Mutations in a nanobody directed at a RelE/ParE family toxin

A glutamate on a helix, one turn from a leucine and an arginine, marks the surface examined here. The target was a type II toxin-antitoxin system RelE/ParE family toxin from Methanomicrobia, possibly a single domain of it. All structures and binding changes were computed rather than measured, each outcome expressing how a prediction rated the candidate's interface.

Target sequence: MNSFTIKIREPAEKRLRKFDKNIQKRFAIKIRKLKENPDIHGKPLRGSLHGYWELYFENKIRIMYSIDHNEKVVVIEAIRHKNEF

Starting nanobody: QVQLVESGGGSVQAGGSLRLSCAASGKTFSLKNYGWFRQAPGKEREGVAALNIEGDIEYYADSVKGRFTVSLDNAKNTVYLQMNSLKPEDTALYYCAASSEEPFVLLYPESYTYWGQGTQVTVSA

This is the structural model for those sequences.
């Protein structure tokens, strides 16, 4: 039982703003899954992105996030199209 | 109709702390989000921090990340902005805002219907 608080960084919100409102609503539903066991729902990134995680969204969109287990915080760091990796 | 009243502004030296409060009254049961904005003279109003009514999603401008914390006391219909490690560039008129819709981009002023009159924060070097 300890839920994580989700913090959305400004660059991620600026990208989210470019989607229509239906996608924004589905994004909110998707990231709430990270409130519990955020290290199970997404996949860890490697190499220069070690320490970050990604969650798939809408097939072509990847949500990059980090987990602070001590503070119980998930930070949504970026929203990227899969062609941008 | 919702009314928002900010308080807690003032003058402080760099490195200091202030806690802003925003008391909401009226038909507050319809509110879905709260936000804090600021505007310095000659600049555009910018989003600072925001949260949804459930308090499980928080938004922060990069310029205040790690220094400011937004929180909500639902029993008092009061949203707070804890401001630590204040810098002279934080000097601005700070506004509370609220929305009854779920726009999901909360650092954007056009997402909000209700606005307070603002409380001044001044940070001296």
């Amino acid at each position: 039982m300890n839920s994580f608080t989700i913090k959305i960084r400004e660059p991620a919100e600026k990208r989210l703003r470019k989607f229509d409102k239906n996608i924004q609503k589905r994004f909110a539903i998707k990231i709430r899954k990270l409130k519990e066991n955020p290290d199970i729902h997404g996949k860890p990134l490697r190499g220069s992105l070690h320490g970050y995680w990604e969650l798939y969204f809408e097939n072509k969109i990847r949500i990059m996030y980090s987990i602070d287990h001590n503070e119980k915080v998930v930070v949504i760091e970026a929203i990227r199209h899969k062609n941008e990796f | 109709q919702v009314q928002l009243v900010e308080s807690g502004g003032g003058s402080v030296q760099a490195g200091g702390s202030l806690r802003l409060s925003c008391a909401a009254s009226g038909k507050t049961f319809s509110l879905k989000n709260y936000g804090w904005f600021r505007q310095a003279p000659g600049k555009e109003r910018e989003g600072v921090a925001a949260l949804n009514i459930e308090g499980d999603i928080e938004y922060y401008a990069d310029s205040v990340k790690g220094r400011f914390t937004v929180s909500l006391d639902n029993a008092k219909n009061t949203v707070y902005l804890q401001m630590n490690s204040l810098k002279p560039e934080d000097t601005a008129l700070y506004y509370c805002a609220a929305s009854s819709e779920e726009p999901f981009v909360l650092l954007y002023p056009e997402s909000y219907t209700y606005w307070g009159q603002g409380t001044q924060v001044t940070v001296s070097a």

Numbering ran sequentially along each chain and followed no antibody scheme. Each candidate was made from, and compared with, the best design so far, termed the parent. The starting nanobody could not be placed confidently on the target.

1. Phe104→Ala and Tyr108→Glu, both in the binder's CDR3, reduced predicted binding. Two aromatic rings gave way to a methyl group and an acid, but neither parent nor candidate had a reliable pose from which to read a cause.

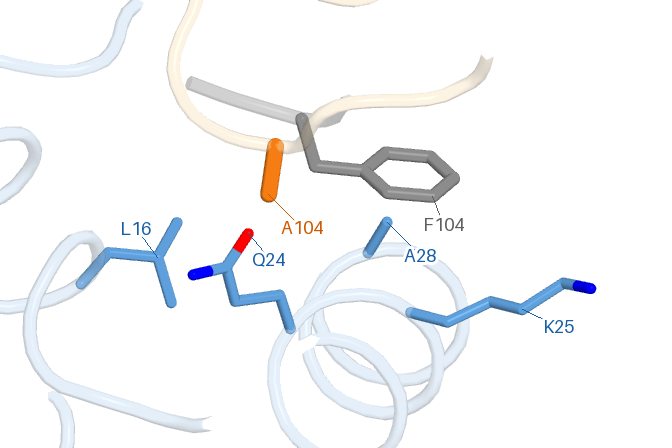
Phe104→Ala near target Leu16, Gln24, Lys25 and Ala28, with the old side chain gray, the new one orange and target residues blue. These views use one predicted model apiece and draw its polar contacts as dashes; a bond that most other predictions lack is treated as absent in the text.

2. Tyr59→Asp in CDR2 was disfavored by the calculation. A small charged group replaced a broad ring, and the binder's placement remained too uncertain to explain the result.

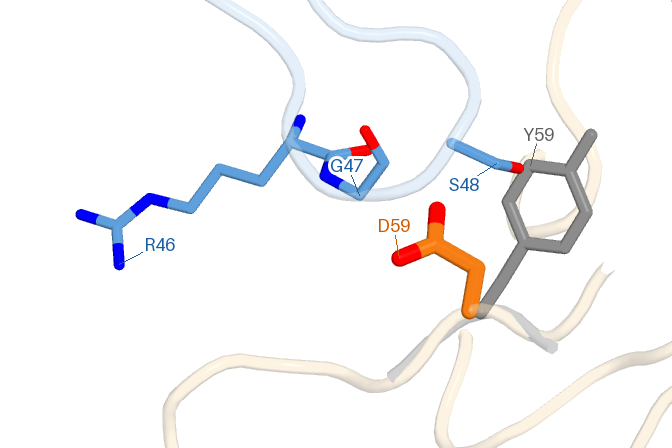
Tyr59→Asp near target Arg46, Gly47 and Ser48, with the old binder laid onto the new pose.

3. With Asp56→Ile and Tyr59→Phe, the modelled interaction became weaker. Making CDR2 more hydrophobic produced no dependable pose, and the two effects could not be separated.

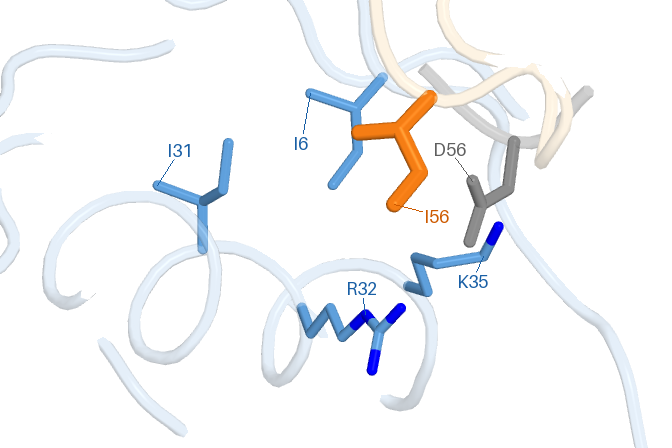
Asp56→Ile near target Ile6, Ile31, Arg32 and Lys35.

4. Phe104→Tyr in CDR3 greatly improved predicted binding and gave a new parent. The complex now had a defined arrangement, with the tyrosine lying against target Gln24, Lys25 and Ala28. A ring tipped with a hydroxyl plausibly suited this partly polar stretch of helix, although no specific hydrogen bond accounted for the gain.

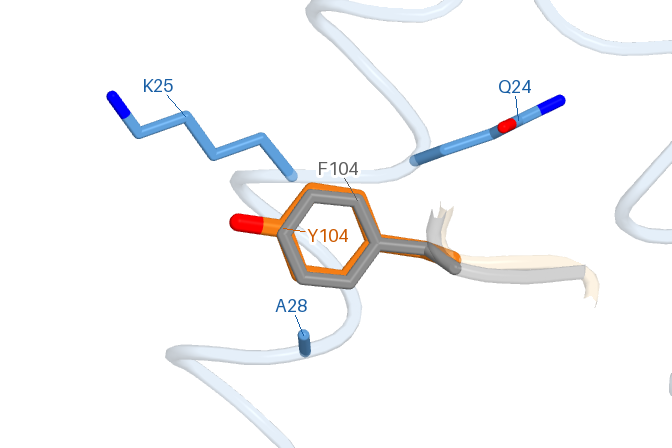
Phe104→Tyr beside target Gln24, Lys25 and Ala28.

5. The modelled interface improved with Gly55→His in CDR2 and Pro103→Ser in CDR3, and both were carried forward. Histidine reached target Ala28, where glycine had made no lasting contact, while serine gave up proline's marginal contact with Lys21. Binder Ile57 gained contacts with Ala28 and Ile31, and binder Leu107 with Glu10. Binder Asp56 lost its backbone hydrogen bond to Ile6, its salt bridge to Arg32 and its contact with Lys35. Added packing may have outweighed these losses, but neither mutation could be credited alone.

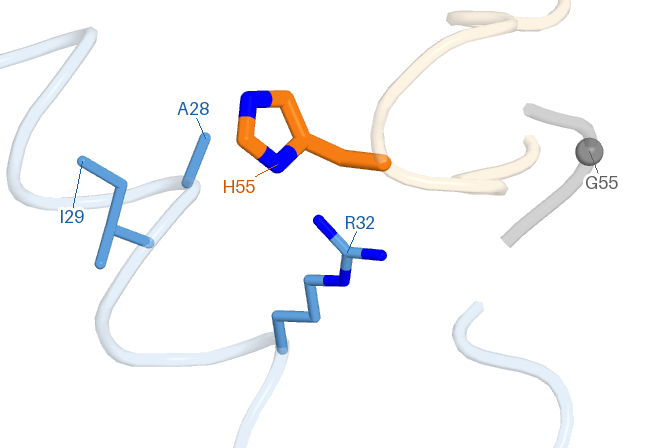
Gly55→His near target Ala28, Ile29 and Arg32, with the old binder laid onto the new pose.

6. Val105→Thr and Tyr108→Asp in CDR3 were together disfavored by the calculation. Valine had rested against target Glu13, Leu16 and Arg17, and tyrosine against Glu13 and Arg17; both replacements lost Glu13 and kept the rest. Either a hydroxyl beside Leu16 or an acid near Glu13 could have been responsible.

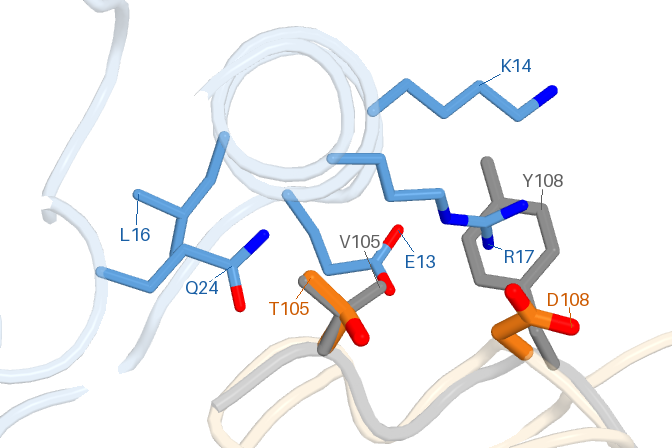
Val105→Thr and Tyr108→Asp near target Glu13, Lys14, Leu16, Arg17 and Gln24.

7. Tyr104→Pro sharply reduced predicted binding. The ring that had covered target Gln24, Lys25 and Ala28 was gone, and the pose became uncertain. Proline probably could not span that patch, and may also have distorted CDR3.

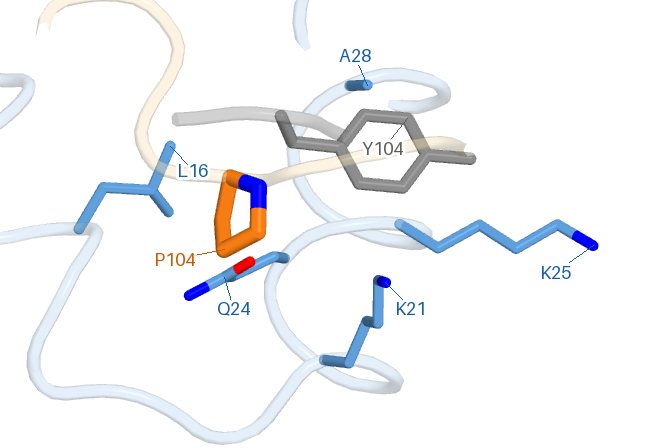
Tyr104→Pro near target Leu16, Lys21, Gln24, Lys25 and Ala28, with the variant laid onto the earlier design's pose.

8. After Leu106→Asp in CDR3, the modelled interface deteriorated severely. Leucine had hydrogen-bonded to target Glu13 through its backbone, whereas the candidate had no reliable placement. Aspartate offers the same backbone, so the cause may have been repulsion from Glu13 or loss of a hydrophobic side chain supporting the loop.

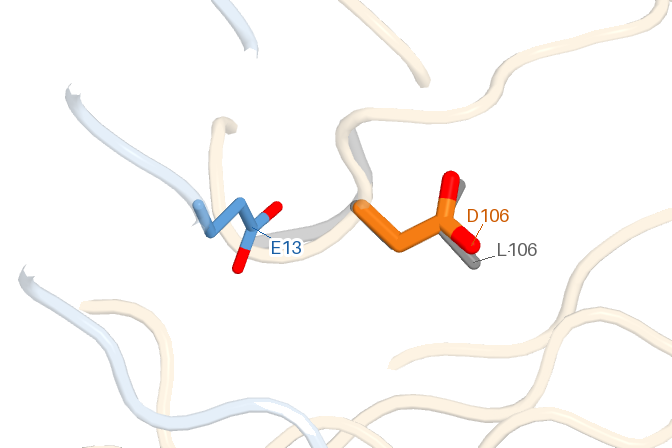
Leu106→Asp beside target Glu13.

9. Phe29→Ser in CDR1, combined with Tyr108→Asp, weakened the modelled interaction. Binder position 29 made no persistent target contact in either form, and Asp108 again kept Arg17 but lost Glu13. Binder His55 and Ile57 left Ala28, for a backbone hydrogen bond with Lys35 and a contact with Ile6 respectively. Binder Asp56 lost a salt bridge to Lys35, while Leu107 gained a backbone hydrogen bond to Arg17. Two declines sharing Asp108 cast suspicion on it without isolating it.

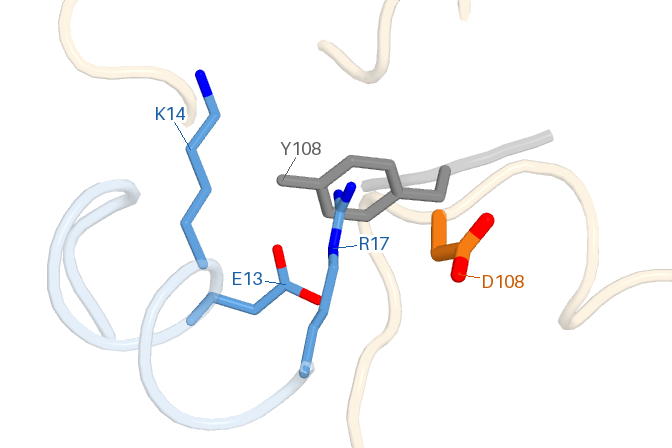
Tyr108→Asp near target Glu13, Lys14 and Arg17.

10. Tyr59→Leu in CDR2 and Val105→Lys in CDR3 were strongly disfavored by the calculation. Tyrosine had lain against target Ile8 and Glu13, and valine against Glu13, Leu16 and Arg17; afterwards the binder could not be positioned with confidence. Losing the ring could have mattered, as could placing a long, positive side chain beside Leu16 and Arg17.

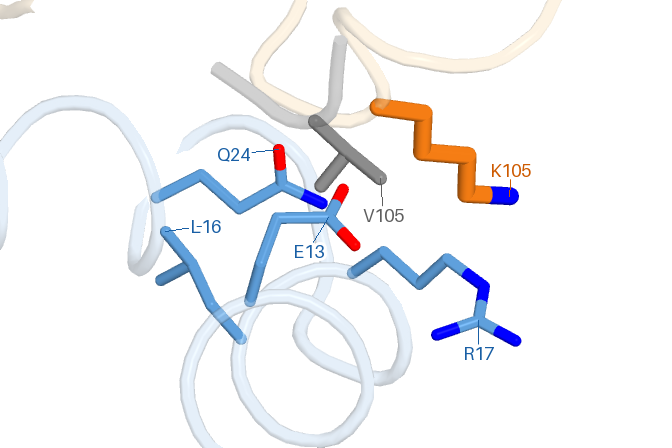
Val105→Lys near target Glu13, Leu16, Arg17 and Gln24.

11. Predicted binding was greatly reduced by Tyr59→Met alone. Methionine touched target Ile8 and Glu13 just as tyrosine had, so the contacts did not explain the decline. A flexible chain may have filled the space less well than a flat, hydroxyl-bearing ring.

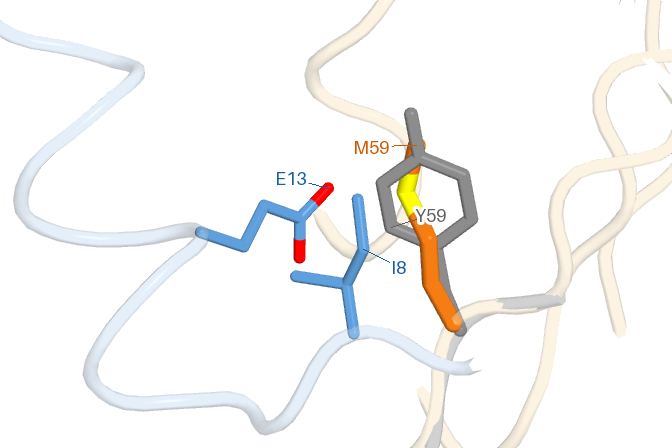
Tyr59→Met beside target Ile8 and Glu13.

12. His55→Asp in CDR2 made the modelled interaction much weaker. Aspartate formed a salt bridge with target Arg32 and a backbone hydrogen bond with Lys35, while both it and binder Ile57 lost contact with Ala28. These exchanges did not clearly account for so large a drop, but they showed that a new charge pair need not improve a design.

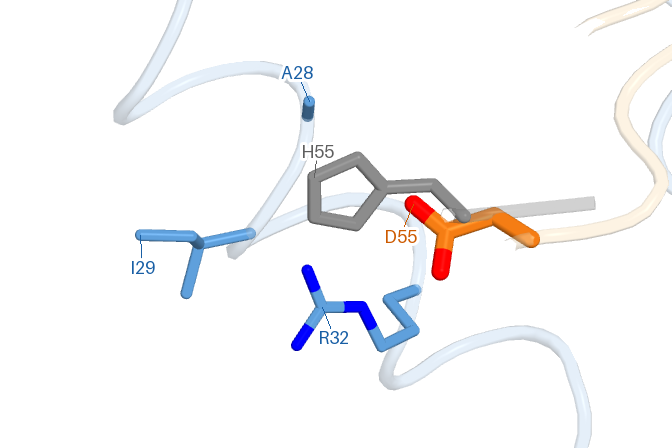
His55→Asp near target Ala28, Ile29 and Arg32.

13. The modelled interface deteriorated markedly with Leu107→Val in CDR3. Valine preserved both the packing against target Glu13 and the backbone hydrogen bond to it, but no longer reached Glu10. Leucine's extra length apparently let it cover two glutamates on successive helical turns.

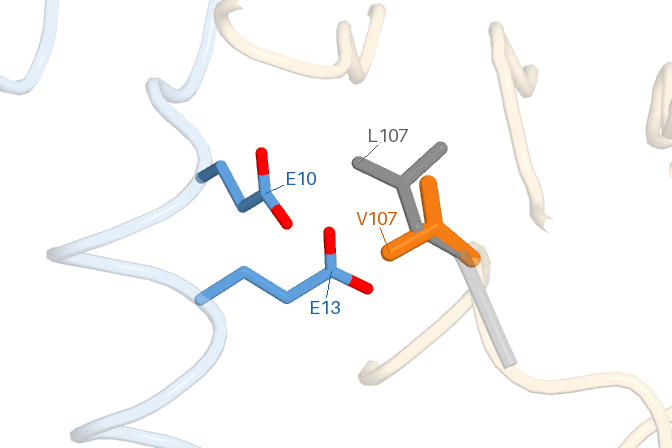
Leu107→Val beside target Glu10 and Glu13.

14. Glu58→Trp in CDR2, together with Leu106→Arg in CDR3, greatly reduced predicted binding. Tryptophan retained the contact with target Thr5 and the backbone pairing with Ile6 and Ile8, and arginine retained the backbone hydrogen bond to Glu13. The losses lay in the binder's framework, where Tyr60 gave up its backbone bonds to Ile8 and Glu10, and Lys65 left Arg9. Either bulky replacement might have loosened the pairing along the target's strand.

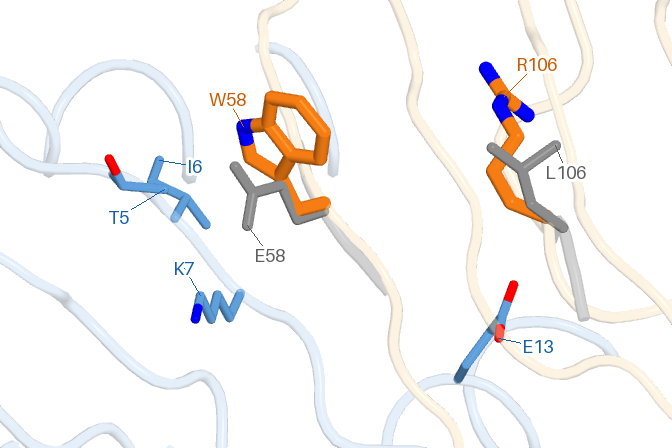
Glu58→Trp and Leu106→Arg near target Thr5, Ile6, Lys7 and Glu13.

15. Glu58→Asp was heavily disfavored by the calculation. The charge and the backbone bonds to target Ile6 and Ile8 survived, but the shorter side chain missed Thr5. Reach may have mattered, as may aspartate's poorer tendency to form strands. Since tryptophan had kept Thr5 in a candidate that also declined, that contact alone was no guarantee.

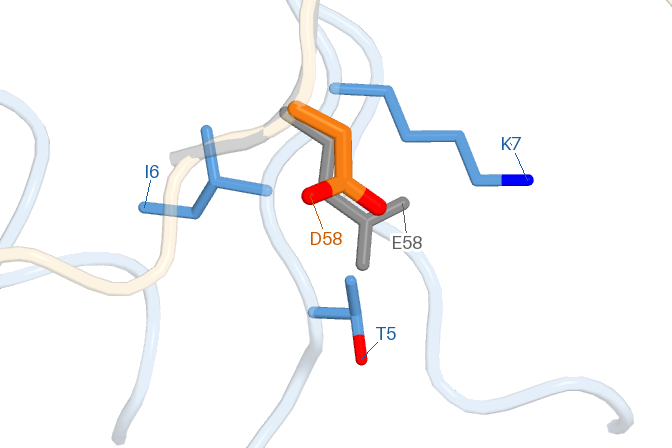
Glu58→Asp beside target Thr5, Ile6 and Lys7.

16. With Tyr108→Asn in CDR3, the modelled interaction became stronger, and the mutation was retained. Asparagine stayed against target Arg17 and exchanged tyrosine's packing on Glu13 for a backbone hydrogen bond with it. Binder His55 and Ile57 again moved from Ala28 to Lys35 and Ile6, Asp56 lost its salt bridge to Lys35, and Glu58 gained a contact with Lys7. Similar CDR2 shifts had accompanied a decline in candidate 9, suggesting that the difference lay partly in a neutral amide being better tolerated near Glu13 than a carboxylate.

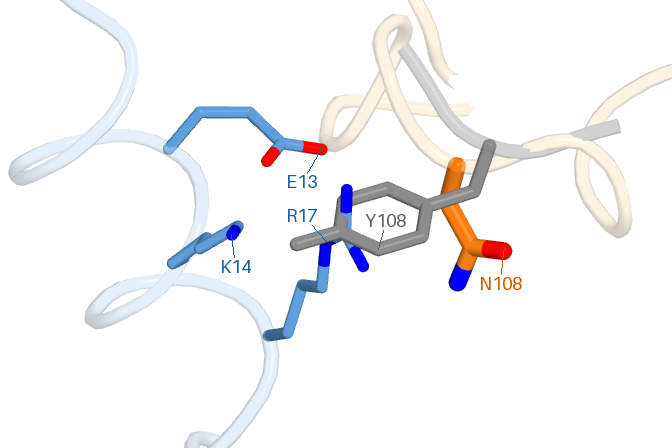
Tyr108→Asn near target Glu13, Lys14 and Arg17.

Candidate 16 was the best design overall, carrying Gly55→His, Pro103→Ser, Phe104→Tyr and Tyr108→Asn. Its interface was confidently modelled, and its predicted binding was greatly improved over the start.

Final nanobody: QVQLVESGGGSVQAGGSLRLSCAASGKTFSLKNYGWFRQAPGKEREGVAALNIEHDIEYYADSVKGRFTVSLDNAKNTVYLQMNSLKPEDTALYYCAASSEESYVLLNPESYTYWGQGTQVTVSA

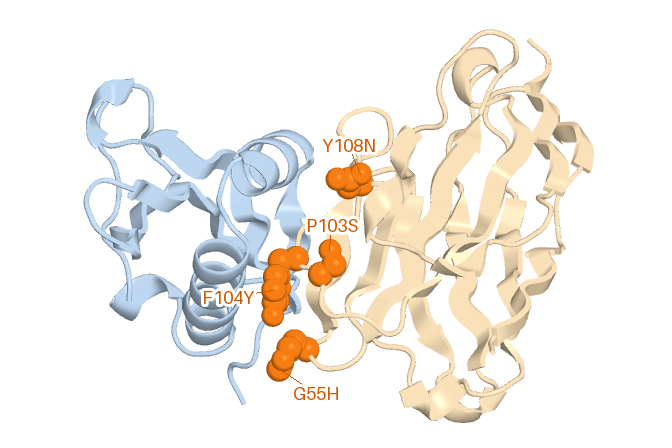
The whole final complex, with the target pale blue, the binder pale orange and side chains that differ from the start as orange spheres.

The predictions favored a binder that engaged both a strand and the adjoining helices. Along the strand, binder Glu58 and Tyr60 paired through their backbones with target Ile6, Ile8 and Glu10, while Ile57 and Tyr59 covered the isoleucines. Framework Asp62 and Lys65 formed salt bridges with target Arg9 and Glu77, though each also lay near a like charge. The calculation preferred full-length glutamate at binder position 58, tyrosine at 59, and histidine at 55, which finally lay against Arg32 and hydrogen-bonded to it.

On the helices, the predictions favored tyrosine at binder position 104, across target Lys21, Gln24, Lys25 and Ala28. Around Glu13 they favored uncharged residues: a compact valine at 105, leucines at 106 and 107, and asparagine at 108, with the last three all making backbone hydrogen bonds with that glutamate. The changes to avoid were proline at 104, methionine at 59, shortening at 58 or 107, and aspartate at 55 or 106. Acids at 108, polar or charged residues at 105, tryptophan at 58 and arginine at 106 were also suspect, although they were examined only alongside other mutations.